# Designing an antibody against REP-associated tyrosine transposase

The target is REP-associated tyrosine transposase: MPREARKKSKTGIYHIIWRGANRQEIFHDNEDWTKFLEILKKYKKNCELIIYAWCLMSNHVHLLIKEGNENISATMKRIGVSYVGYYNWKYRTTGHLFQDRFKSEGIENRKYFLTVVRYIHQNPVKAGMVNQPAEWRWSSYRGY

The starting antibody Fv, numbered sequentially along each chain: VH: QVQLVQSGAEVKKPGASVKVSCKASGYTFTSSLMHWVRQAPGQGLEYMGWIHPLNGNANYAQKFQGRVTMTRDTSISTVYMEVRRLRSDDTAVYYCATGSMFPLVWGQGTLVTVSS VL: DIVMTQSPSSLSASVGDRVTITCRASQNITFALHWYQHEPGKAPKLLIYAASTLAGGVTSRFSGSGSGTDFTLTISTLQPEDFATYYCLQKHSSRSTFGGGTKVDIK

Backbone model:
Amino acid sequence: MPREARKKSKTGIYHIIWRGANRQEIFHDNEDWTKFLEILKKYKKNCELIIYAWCLMSNHVHLLIKEGNENISATMKRIGVSYVGYYNWKYRTTGHLFQDRFKSEGIENRKYFLTVVRYIHQNPVKAGMVNQPAEWRWSSYRGY
Amino acid sequence: QVQLVQSGAEVKKPGASVKVSCKASGYTFTSSLMHWVRQAPGQGLEYMGWIHPLNGNANYAQKFQGRVTMTRDTSISTVYMEVRRLRSDDTAVYYCATGSMFPLVWGQGTLVTVSS
Amino acid sequence: DIVMTQSPSSLSASVGDRVTITCRASQNITFALHWYQHEPGKAPKLLIYAASTLAGGVTSRFSGSGSGTDFTLTISTLQPEDFATYYCLQKHSSRSTFGGGTKVDIK
């Protein structure tokens, strides 16, 4: 079956969830989290993304971003290829680290945008990793 | 609930090998690294390395490179750690451990005694 | 490998004392530093992770601080159950390392 194209957001703002395949952890040590953030910073600059919020969990990531000079799927592919290349080199794995498609949702109004920001930052609390969002070092919460 | 159950205590002579097993349950075995840590009598905790159960590849602390081999059997969710050419200073309790960010769930420990 | 220098190697203290234990990393590890409590015959128990975050179910008498290369574990009011050996662990890179340990004994 052919896959359906992603719905384009009128604002260009998307909430993205991308998971490891078969519950695979995608980050195992501080270098892994740091590498993903470096890759995000690279493509923020190169693709002119705006990153409003982010949270890195052990087996998935949440991003709230505005697409830049290319569509969101192309930019996410570049980010994925870069990180998977690093991961497969380090852990001597092959194939896809992430699920085939990331989940995306267009963000079309300010009230919902703010709801998503809170949702992203609350994820580690809801997962039982920490008691307060500020305790989770792998999110954008501390910059707010 | 995540649980790690290790094989029983062993007594070995110098020069022999020992293979300790660690059976995992309560999570997706191939999704997380498995770590090995030991403690010799009167000594501190010593990190030995990890195995990635998905593909069986391992990374060993420098001290153990060449003498330690980690393997796994995914059909029974079990990791093995083997120390070859045992010396008396390999006498220790050996632990397996797993967790997303840091070793959180530990096996009960396996005492390996090396004596002539 | 990243060397973790933990001090002191042992200390004697009384119930009620404030106890401070330090770890120094041989390179910048940001906040990738975890503290464990270990009693003979038991598996290690996580106390603090990511330098300062209290693990679930751990009493608030324990606290951690520091970043980069210098880290501190503090026990605010020592209790009888706190006489144990404490270890820092760095998980910055592929090869984690423990500090040498600090044995906390009854004075």
């Amino acid at each position: 079956m052919p896959r359906e194209a992603r719905k384009k957001s009128k604002t260009g703002i998307y909430h993205i969830i991308w998971r490891g395949a078969n519950r695979q952890e995608i980050f195992h040590d501080n270098e892994d989290w740091t590498k993903f953030l470096e890759i995000l910073k690279k493509y923020k600059k190169n693709c002119e993304l705006i990153i409003y919020a982010w949270c890195l969990m052990s087996n998935h990531v949440h991003l709230l971003i505005k697409e830049g000079n290319e569509n969101i799927s192309a930019t996410m592919k570049r980010i994925g290829v870069s990180y998977v290349g690093y991961y497969n080199w380090k852990y001597r794995t092959t194939g896809h680290l992430f699920q085939d498609r990331f989940k995306s949702e267009g963000i079309e109004n300010r009230k919902y945008f703010l709801t998503v920001v809170r949702y992203i930052h609350q994820n580690p609390v809801k997962a039982g990793m920490v008691n307060q969002p500020a305790e989770w070092r792998w999110s954008s919460y501390r910059g707010y | 609930q995540v649980q790690l159950v290790q094989s029983g205590a062993e007594v070995k002579k110098p020069g022999a090998s020992v293979k300790v097993s660690c059976k995992a349950s309560g999570y997706t075995f191939t999704s997380s690294l498995m770590h090995w840590v030991r403690q010799a009598p009167g000594q501190g905790l010593e990190y030995m390395g990890w195995i990635h159960p998905l593909n069986g590849n391992a990374n060993y602390a420098q001290k153990f490179q060449g003498r330690v081999t980690m393997t796994r059997d995914t059909s029974i969710s079990t990791v093995y750690m083997e120390v070859r050419r045992l010396r008396s200073d390999d006498t220790a309790v050996y632990y397996c451990a797993t967790g997303s960010m840091f070793p959180l769930v530990w096996g009960q420990g396996t005492l390996v005694t090396v004596s002539s | 490998d990243i060397v973790m220098t933990q001090s002191p190697s042992s200390l004697s203290a009384s119930v009620g004392d404030r106890v401070t234990i330090t770890c120094r990393a041989s390179q910048n590890i940001t906040f990738a530093l975890h503290w464990y409590q270990h009693e003979p015959g038991k598996a290690p128990k996580l106390l603090i992770y990511a330098a300062s975050t209290l693990a679930g179910g751990v009493t608030s008498r324990f606290s951690g601080s520091g970043s980069g290369t210098d880290f501190t574990l503090t026990i605010s009011t020592l209790q009888p159950e706190d006489f144990a050996t404490y270890y820092c662990l760095q998980k910055h890179s592929s090869r984690s390392t423990f500090g040498g340990g600090t044995k906390v004994d009854i004075k």

Every structure and binding effect here comes from a computer model's assessment of the interface, not from measurement.

## The light chain's loops and their heavy-chain partners

What happens with heavy T30L and light F31L, A51G and S93Q? Heavy Thr30 grazes target Gln24. Light Phe31 rests against target Arg137 and Trp138, light Ala51 brushes that arginine, and light Ser93 meets target Glu31.

Result: The variant is predicted to bind worse, so the start remains the incumbent, or best design so far. Light Gln93 hydrogen-bonds to target Glu31, but light Leu31 loses target Trp138, and backbone hydrogen bonds disappear elsewhere. An aromatic ring may cover the tryptophan better.

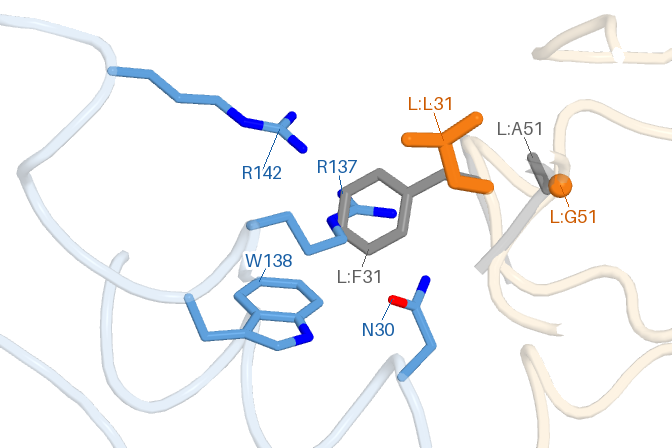
Light F31L and A51G (old side chains gray, new orange) beside target Arg137 and Trp138 (blue). Each close-up shows one of several predicted models, with close polar atoms joined by dashes; the text counts only contacts that most of the models share.

How do heavy H52N and light K91R fare? Heavy His52 hydrogen-bonds to target Tyr87 and leans on target Tyr91, while light Lys91 bonds to the backbone of target His28 and Asn30.

Result: This is a better predicted binder and becomes the incumbent. Light Arg91 keeps the same bonds, and heavy Asn52 only skims target His28. Heavy Trp50 and Leu54 gain packing against target His28 and Gln24 respectively, though heavy Ser31 and Ser32 lose hydrogen bonds. The smaller asparagine may let its neighbors settle closer.

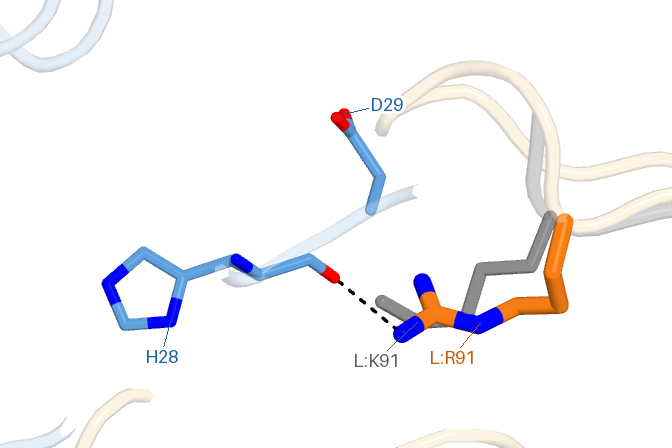
Light K91R beside target His28 and Asp29.

What about heavy S32N with light H92R? Heavy Ser32 grazes target Glu25. Light His92 both packs against and hydrogen-bonds to target Asn30 and Glu31.

Result: The pair is computed to be strongly unfavorable. No reliable pose emerges, so contacts cannot explain why.

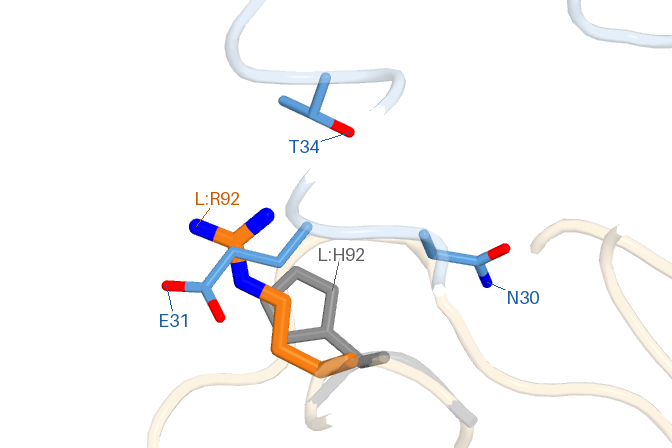
Light H92R near target Asn30, Glu31 and Thr34.

What follows from heavy S31L and light S94G? Heavy Ser31 brushes target Glu25, and the backbone of light Ser94 bonds to target Asp29.

Result: The design is predicted to bind far worse. Heavy Leu31 reaches target Arg23 and light Gly94 keeps its bond, but light His92 stops packing against target Glu31. Glycine may loosen this loop.

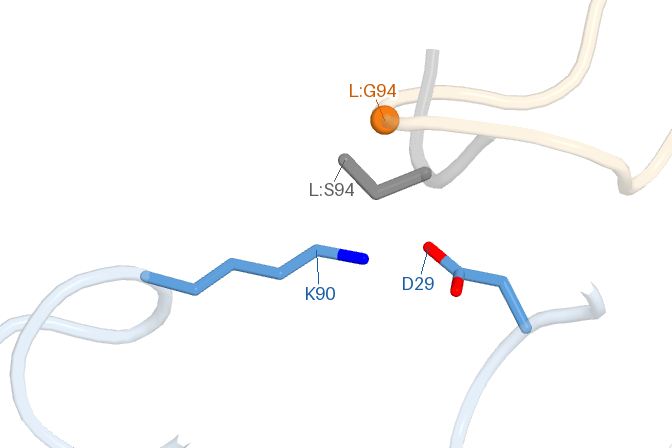
Light S94G with target Asp29 and Lys90.

How do heavy W50Y and light H92D compare with the incumbent? Heavy Trp50 lies against target His28 and Tyr91, while light His92 holds target Asn30 and Glu31.

Result: They make a much poorer predicted binder, with no dependable pose. Aspartate could be repelled by target Glu31, though the smaller heavy-chain ring may also matter.

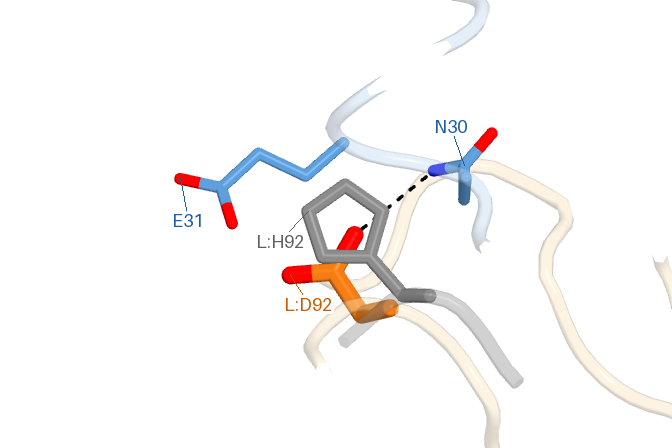
Light H92D beside target Asn30 and Glu31.

What do heavy S31Q and light F31L, A32M and T53R do? Heavy Ser31 skims target Glu25. Light Phe31 covers target Arg137 and Trp138, light Ala32 meets target Asn30, and light Thr53 meets target Glu135.

Result: This step is computed to be highly unfavorable, and the antibody's placement is uncertain. Arginine might complement the glutamate, but any such benefit appears to be outweighed.

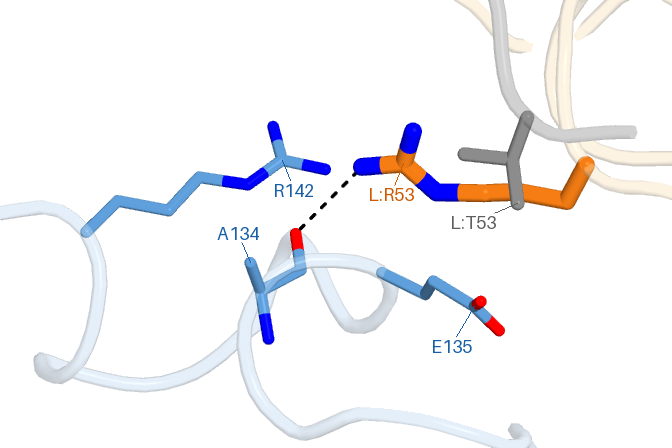
Light T53R near target Ala134, Glu135 and Arg142.

What comes of heavy S32K and N59F with light R91A and H92Q? Heavy Ser32 and Asn59 graze target Glu25 and Tyr91 respectively. Between them, light Arg91 and His92 bond to target His28, Asn30 and Glu31.

Result: The variant is a poorer predicted binder. Heavy Phe59 gains packing against target Tyr91, but light Ala91 loses the bond to target His28. Light Gln92 keeps histidine's hydrogen bonds without its packing, suggesting that the ring's shape may count too.

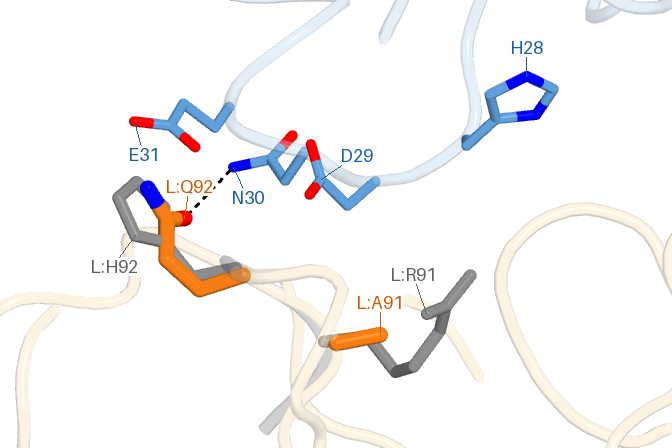
Light H92Q and R91A along target His28 to Glu31.

## The light-chain framework and the heavy CDR2 and CDR3 loops

Where do heavy L54I and light I29V, Y49D and S94A lead? Heavy Leu54 contacts target Gln24, and light Ile29 brushes target Asn30. Light Tyr49, a framework residue, rests on target Val130, and light Ser94 bonds to target Asp29.

Result: The design is predicted to bind much worse. Light Asp49 has no lasting contact and heavy Met101 loses target Trp136, while the other mutated positions keep their partners. A short, charged side chain probably suits the nonpolar valine poorly.

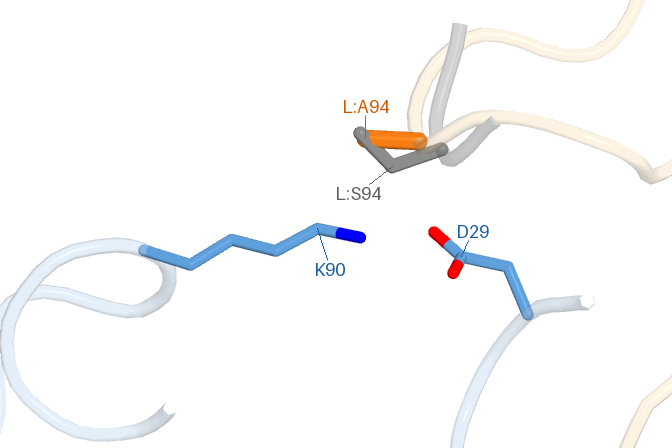
Light S94A with target Asp29 and Lys90.

What if heavy S31N and S100N join light T53H and S93N? Heavy Ser100 hydrogen-bonds to target Glu25, which heavy Ser31 grazes. Light Thr53 contacts target Glu135, and light Ser93 skims target Asp29 and Glu31.

Result: A far poorer predicted binder emerges. Without a trustworthy pose, the cause stays open.

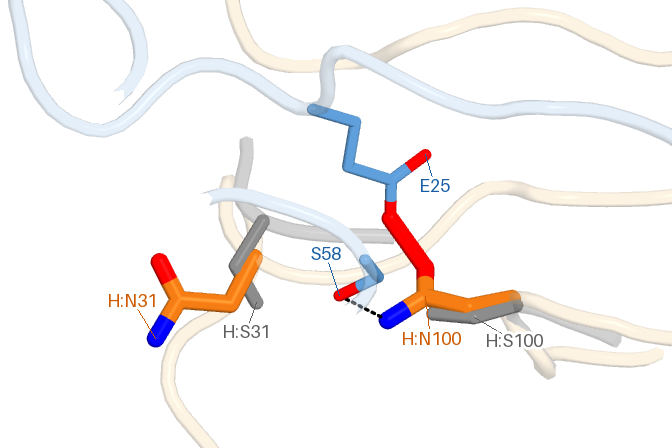
Heavy S100N and S31N near target Glu25 and Ser58.

How do heavy N55R, N57Y and M101L work with light T30S? Heavy Asn55 brushes target Thr93, heavy Asn57 bonds to the backbone of target Tyr91, and heavy Met101 meets target Trp136. Light Thr30 hydrogen-bonds to target Asn30.

Result: The set is computed to be very unfavorable despite new contacts. Heavy Arg55 bonds to target Gln24, Thr93 and Thr94, heavy Tyr57 lies against target Tyr91 and Thr93, and heavy Leu101 adds target Trp33 and Trp138. Light Ser30 loses its bond, which hardly explains so large a drop.

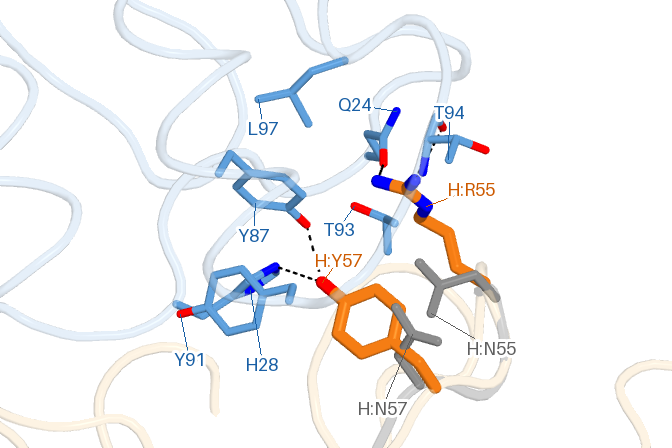
Heavy N55R and N57Y among target Gln24, Tyr91, Thr93 and Thr94.

What is the effect of heavy S100D and light S93E? Heavy Ser100 bonds to target Glu25, and light Ser93 lightly touches target Asp29 and Glu31.

Result: The antibody is predicted to bind far worse and cannot be placed reliably. Both mutations put negative charge near acidic target residues, so repulsion is plausible.

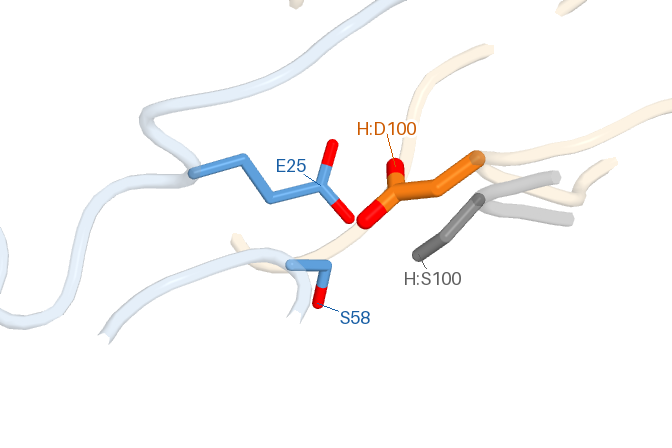
Heavy S100D, overlaid on the incumbent's pose, near target Glu25 and Ser58.

What about heavy S100V with light S52R, R91Y and S94D? Each original residue makes hydrogen bonds: heavy Ser100 to target Glu25, light Ser52 to target Arg137, light Arg91 to target His28 and Asn30, and light Ser94 to target Asp29.

Result: This is a much poorer predicted binder, lacking a credible pose. Light Arg52 and Asp94 would each face a like charge, which may contribute.

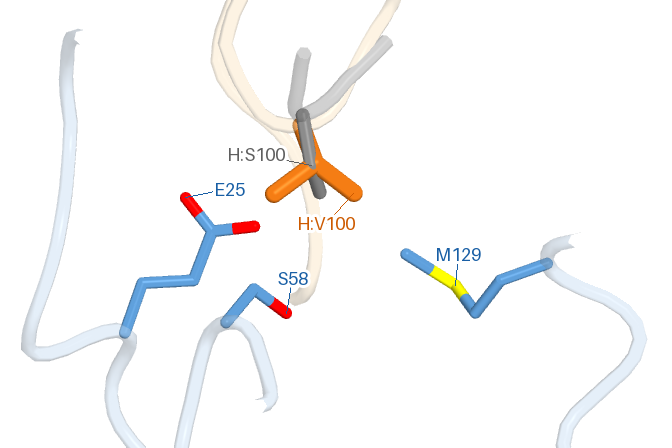
Heavy S100V, overlaid on the incumbent's pose, near target Glu25, Ser58 and Met129.

How does the design respond to heavy S100G and light Y49H, T53V and S93P? Heavy Ser100 bonds to target Glu25. Light Tyr49 and Thr53 rest on target Val130 and Glu135 respectively, and light Ser93 grazes target Asp29 and Glu31.

Result: The step is computed to be strongly unfavorable, leaving the pose unresolved. Glycine and proline could reshape both CDR3 loops, though no contacts confirm this.

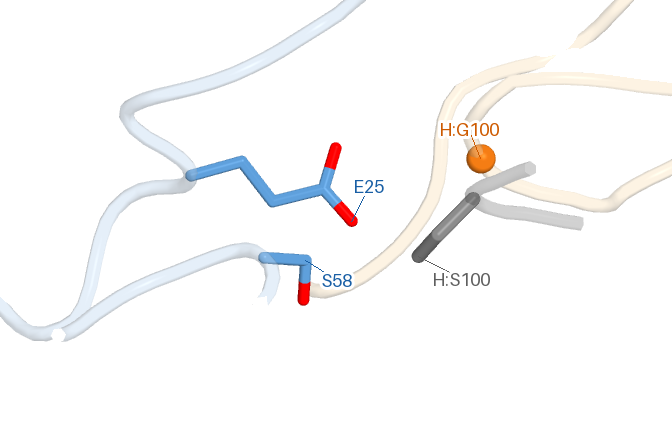
Heavy S100G, overlaid on the incumbent's pose, with target Glu25 and Ser58.

## Around the target's tryptophans and tyrosines

What do heavy L54N and light F31Y, Y49L and R91F bring? Heavy Leu54 meets target Gln24, light Phe31 covers target Arg137 and Trp138, and light Tyr49 contacts target Val130. Light Arg91 bonds to target His28 and Asn30.

Result: The variant is predicted to bind worse. Heavy Asn54 bonds to target Gln24, and light Tyr31 keeps its partners. Light Phe91 trades the bond to target His28 for packing against target Asn30 and Trp138. Light Leu49 leaves target Val130 and heavy Met101 leaves target Trp136, losses that may outweigh the gains.

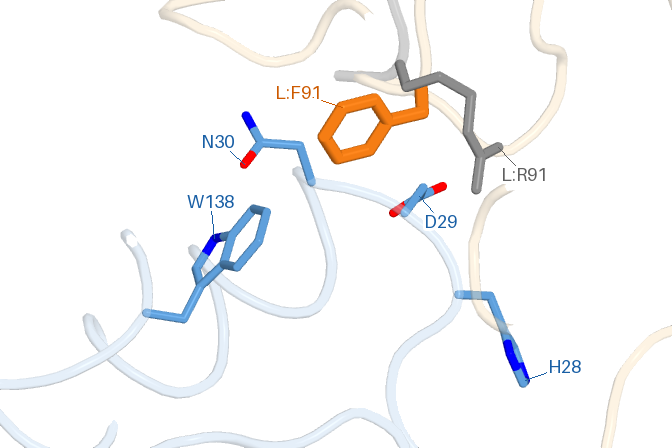
Light R91F among target His28, Asn30 and Trp138.

What happens with heavy N57Y and P103F plus light S52D and R91K? Heavy Asn57 bonds to the backbone of target Tyr91, while heavy Pro103 has no stable target contact. Light Ser52 bonds to target Arg137, and light Arg91 to target His28 and Asn30.

Result: The combination is predicted to bind better and becomes the incumbent. Light Asp52 forms a salt bridge with target Arg137, heavy Tyr57 lies against target Arg92, and the restored light Lys91 keeps its bonds. Heavy Phe103 stays clear of the target. Heavy Ser31 regains its backbone bonds, while heavy Ser100 loses its bond to target Glu25. Charge pairing plausibly helps, but no mutation is tested alone.

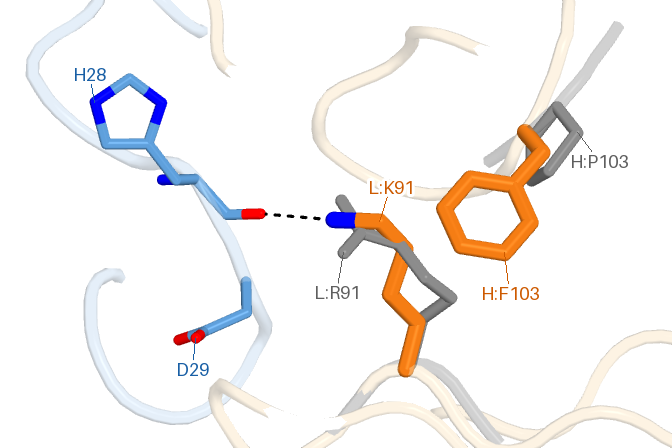
Light R91K and heavy P103F, with target His28 and Asp29.

How do heavy T30V and L33I fare with light F31L and Y49D? Heavy Thr30 skims target Gln24, and heavy Leu33 sits against target His28 and Tyr91. Light Phe31 covers target Arg137 and Trp138, and light Tyr49 meets target Val130.

Result: They yield a far poorer predicted binder. The heavy-chain contacts persist, but light Leu31 again loses target Trp138 and light Asp49 disengages. The missing rings are the likeliest cause.

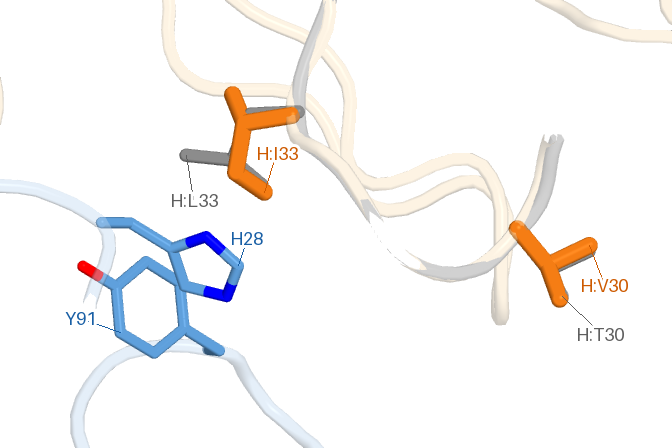
Heavy L33I and T30V, with target His28 and Tyr91.

What comes of heavy L33Y and S100G? Both original residues pack against target His28, and heavy Leu33 also meets target Tyr91.

Result: The pair is computed to be highly unfavorable. Both new residues bond through their backbones to target Glu25, and heavy Tyr33 keeps its packing and bonds to target Tyr87. However, heavy Ser31 loses target Gln24, and heavy Asn55 its bond to target Tyr91. The bulkier ring or flexible glycine may shift neighboring loops.

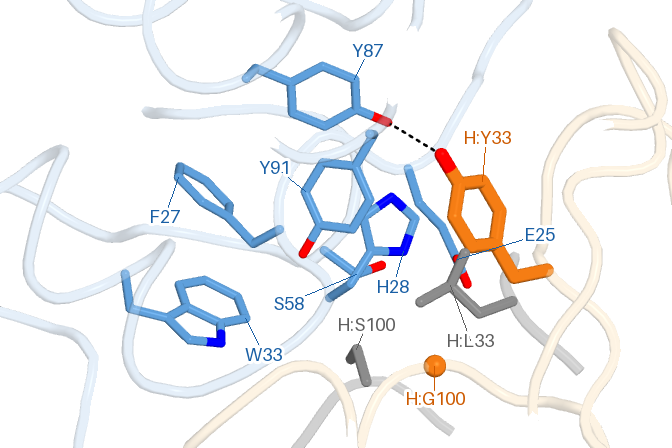
Heavy L33Y and S100G among target Glu25, His28, Tyr87 and Tyr91.

## The whole interface

The best design carries heavy H52N, N57Y and P103F with light S52D. It has a confidently modelled interface and is predicted to bind far better than the start.

Its sequence: VH: QVQLVQSGAEVKKPGASVKVSCKASGYTFTSSLMHWVRQAPGQGLEYMGWINPLNGYANYAQKFQGRVTMTRDTSISTVYMEVRRLRSDDTAVYYCATGSMFFLVWGQGTLVTVSS VL: DIVMTQSPSSLSASVGDRVTITCRASQNITFALHWYQHEPGKAPKLLIYAADTLAGGVTSRFSGSGSGTDFTLTISTLQPEDFATYYCLQKHSSRSTFGGGTKVDIK

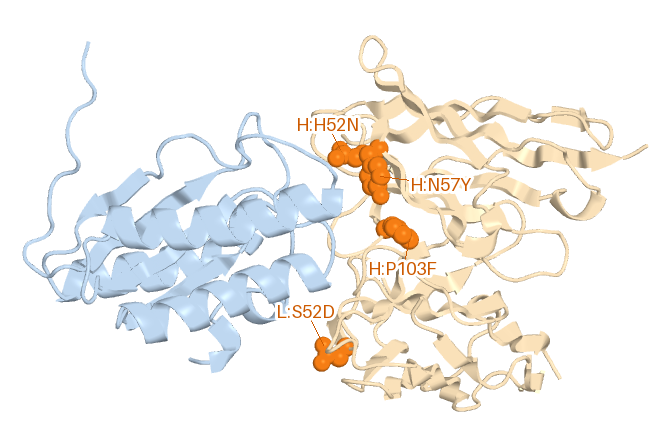
The final complex, with the target pale blue, the antibody pale orange and the side chains that differ from the start as orange spheres.

Because every step combines mutations, preferences at single positions are inferences. On the light chain, the predictions favor aromatic Phe31 against target Arg137 and Trp138, Tyr49 against target Val130, and acidic Asp52 opposite target Arg137. They also favor a long hydrogen-bond donor, lysine or arginine, at light 91 to reach the backbone of target His28, with light Thr30 and His92 holding target Asn30.

On the heavy chain, they favor Leu33, Trp50 and a compact Asn52 around target Tyr91, with nonpolar Met101 against target Trp33 and Trp136. Heavy Tyr57 can lie along target Arg92, although it also appears in a much poorer predicted binder. Small serines are preferred at heavy 31, 32 and 100, near target Glu25 and His28.

The predictions disfavor placing like charges together, removing the light chain's aromatic contacts, and every tested combination that replaces light His92 or heavy Ser100. Extra contacts alone do not ensure better predicted binding, especially when existing ones are lost in exchange.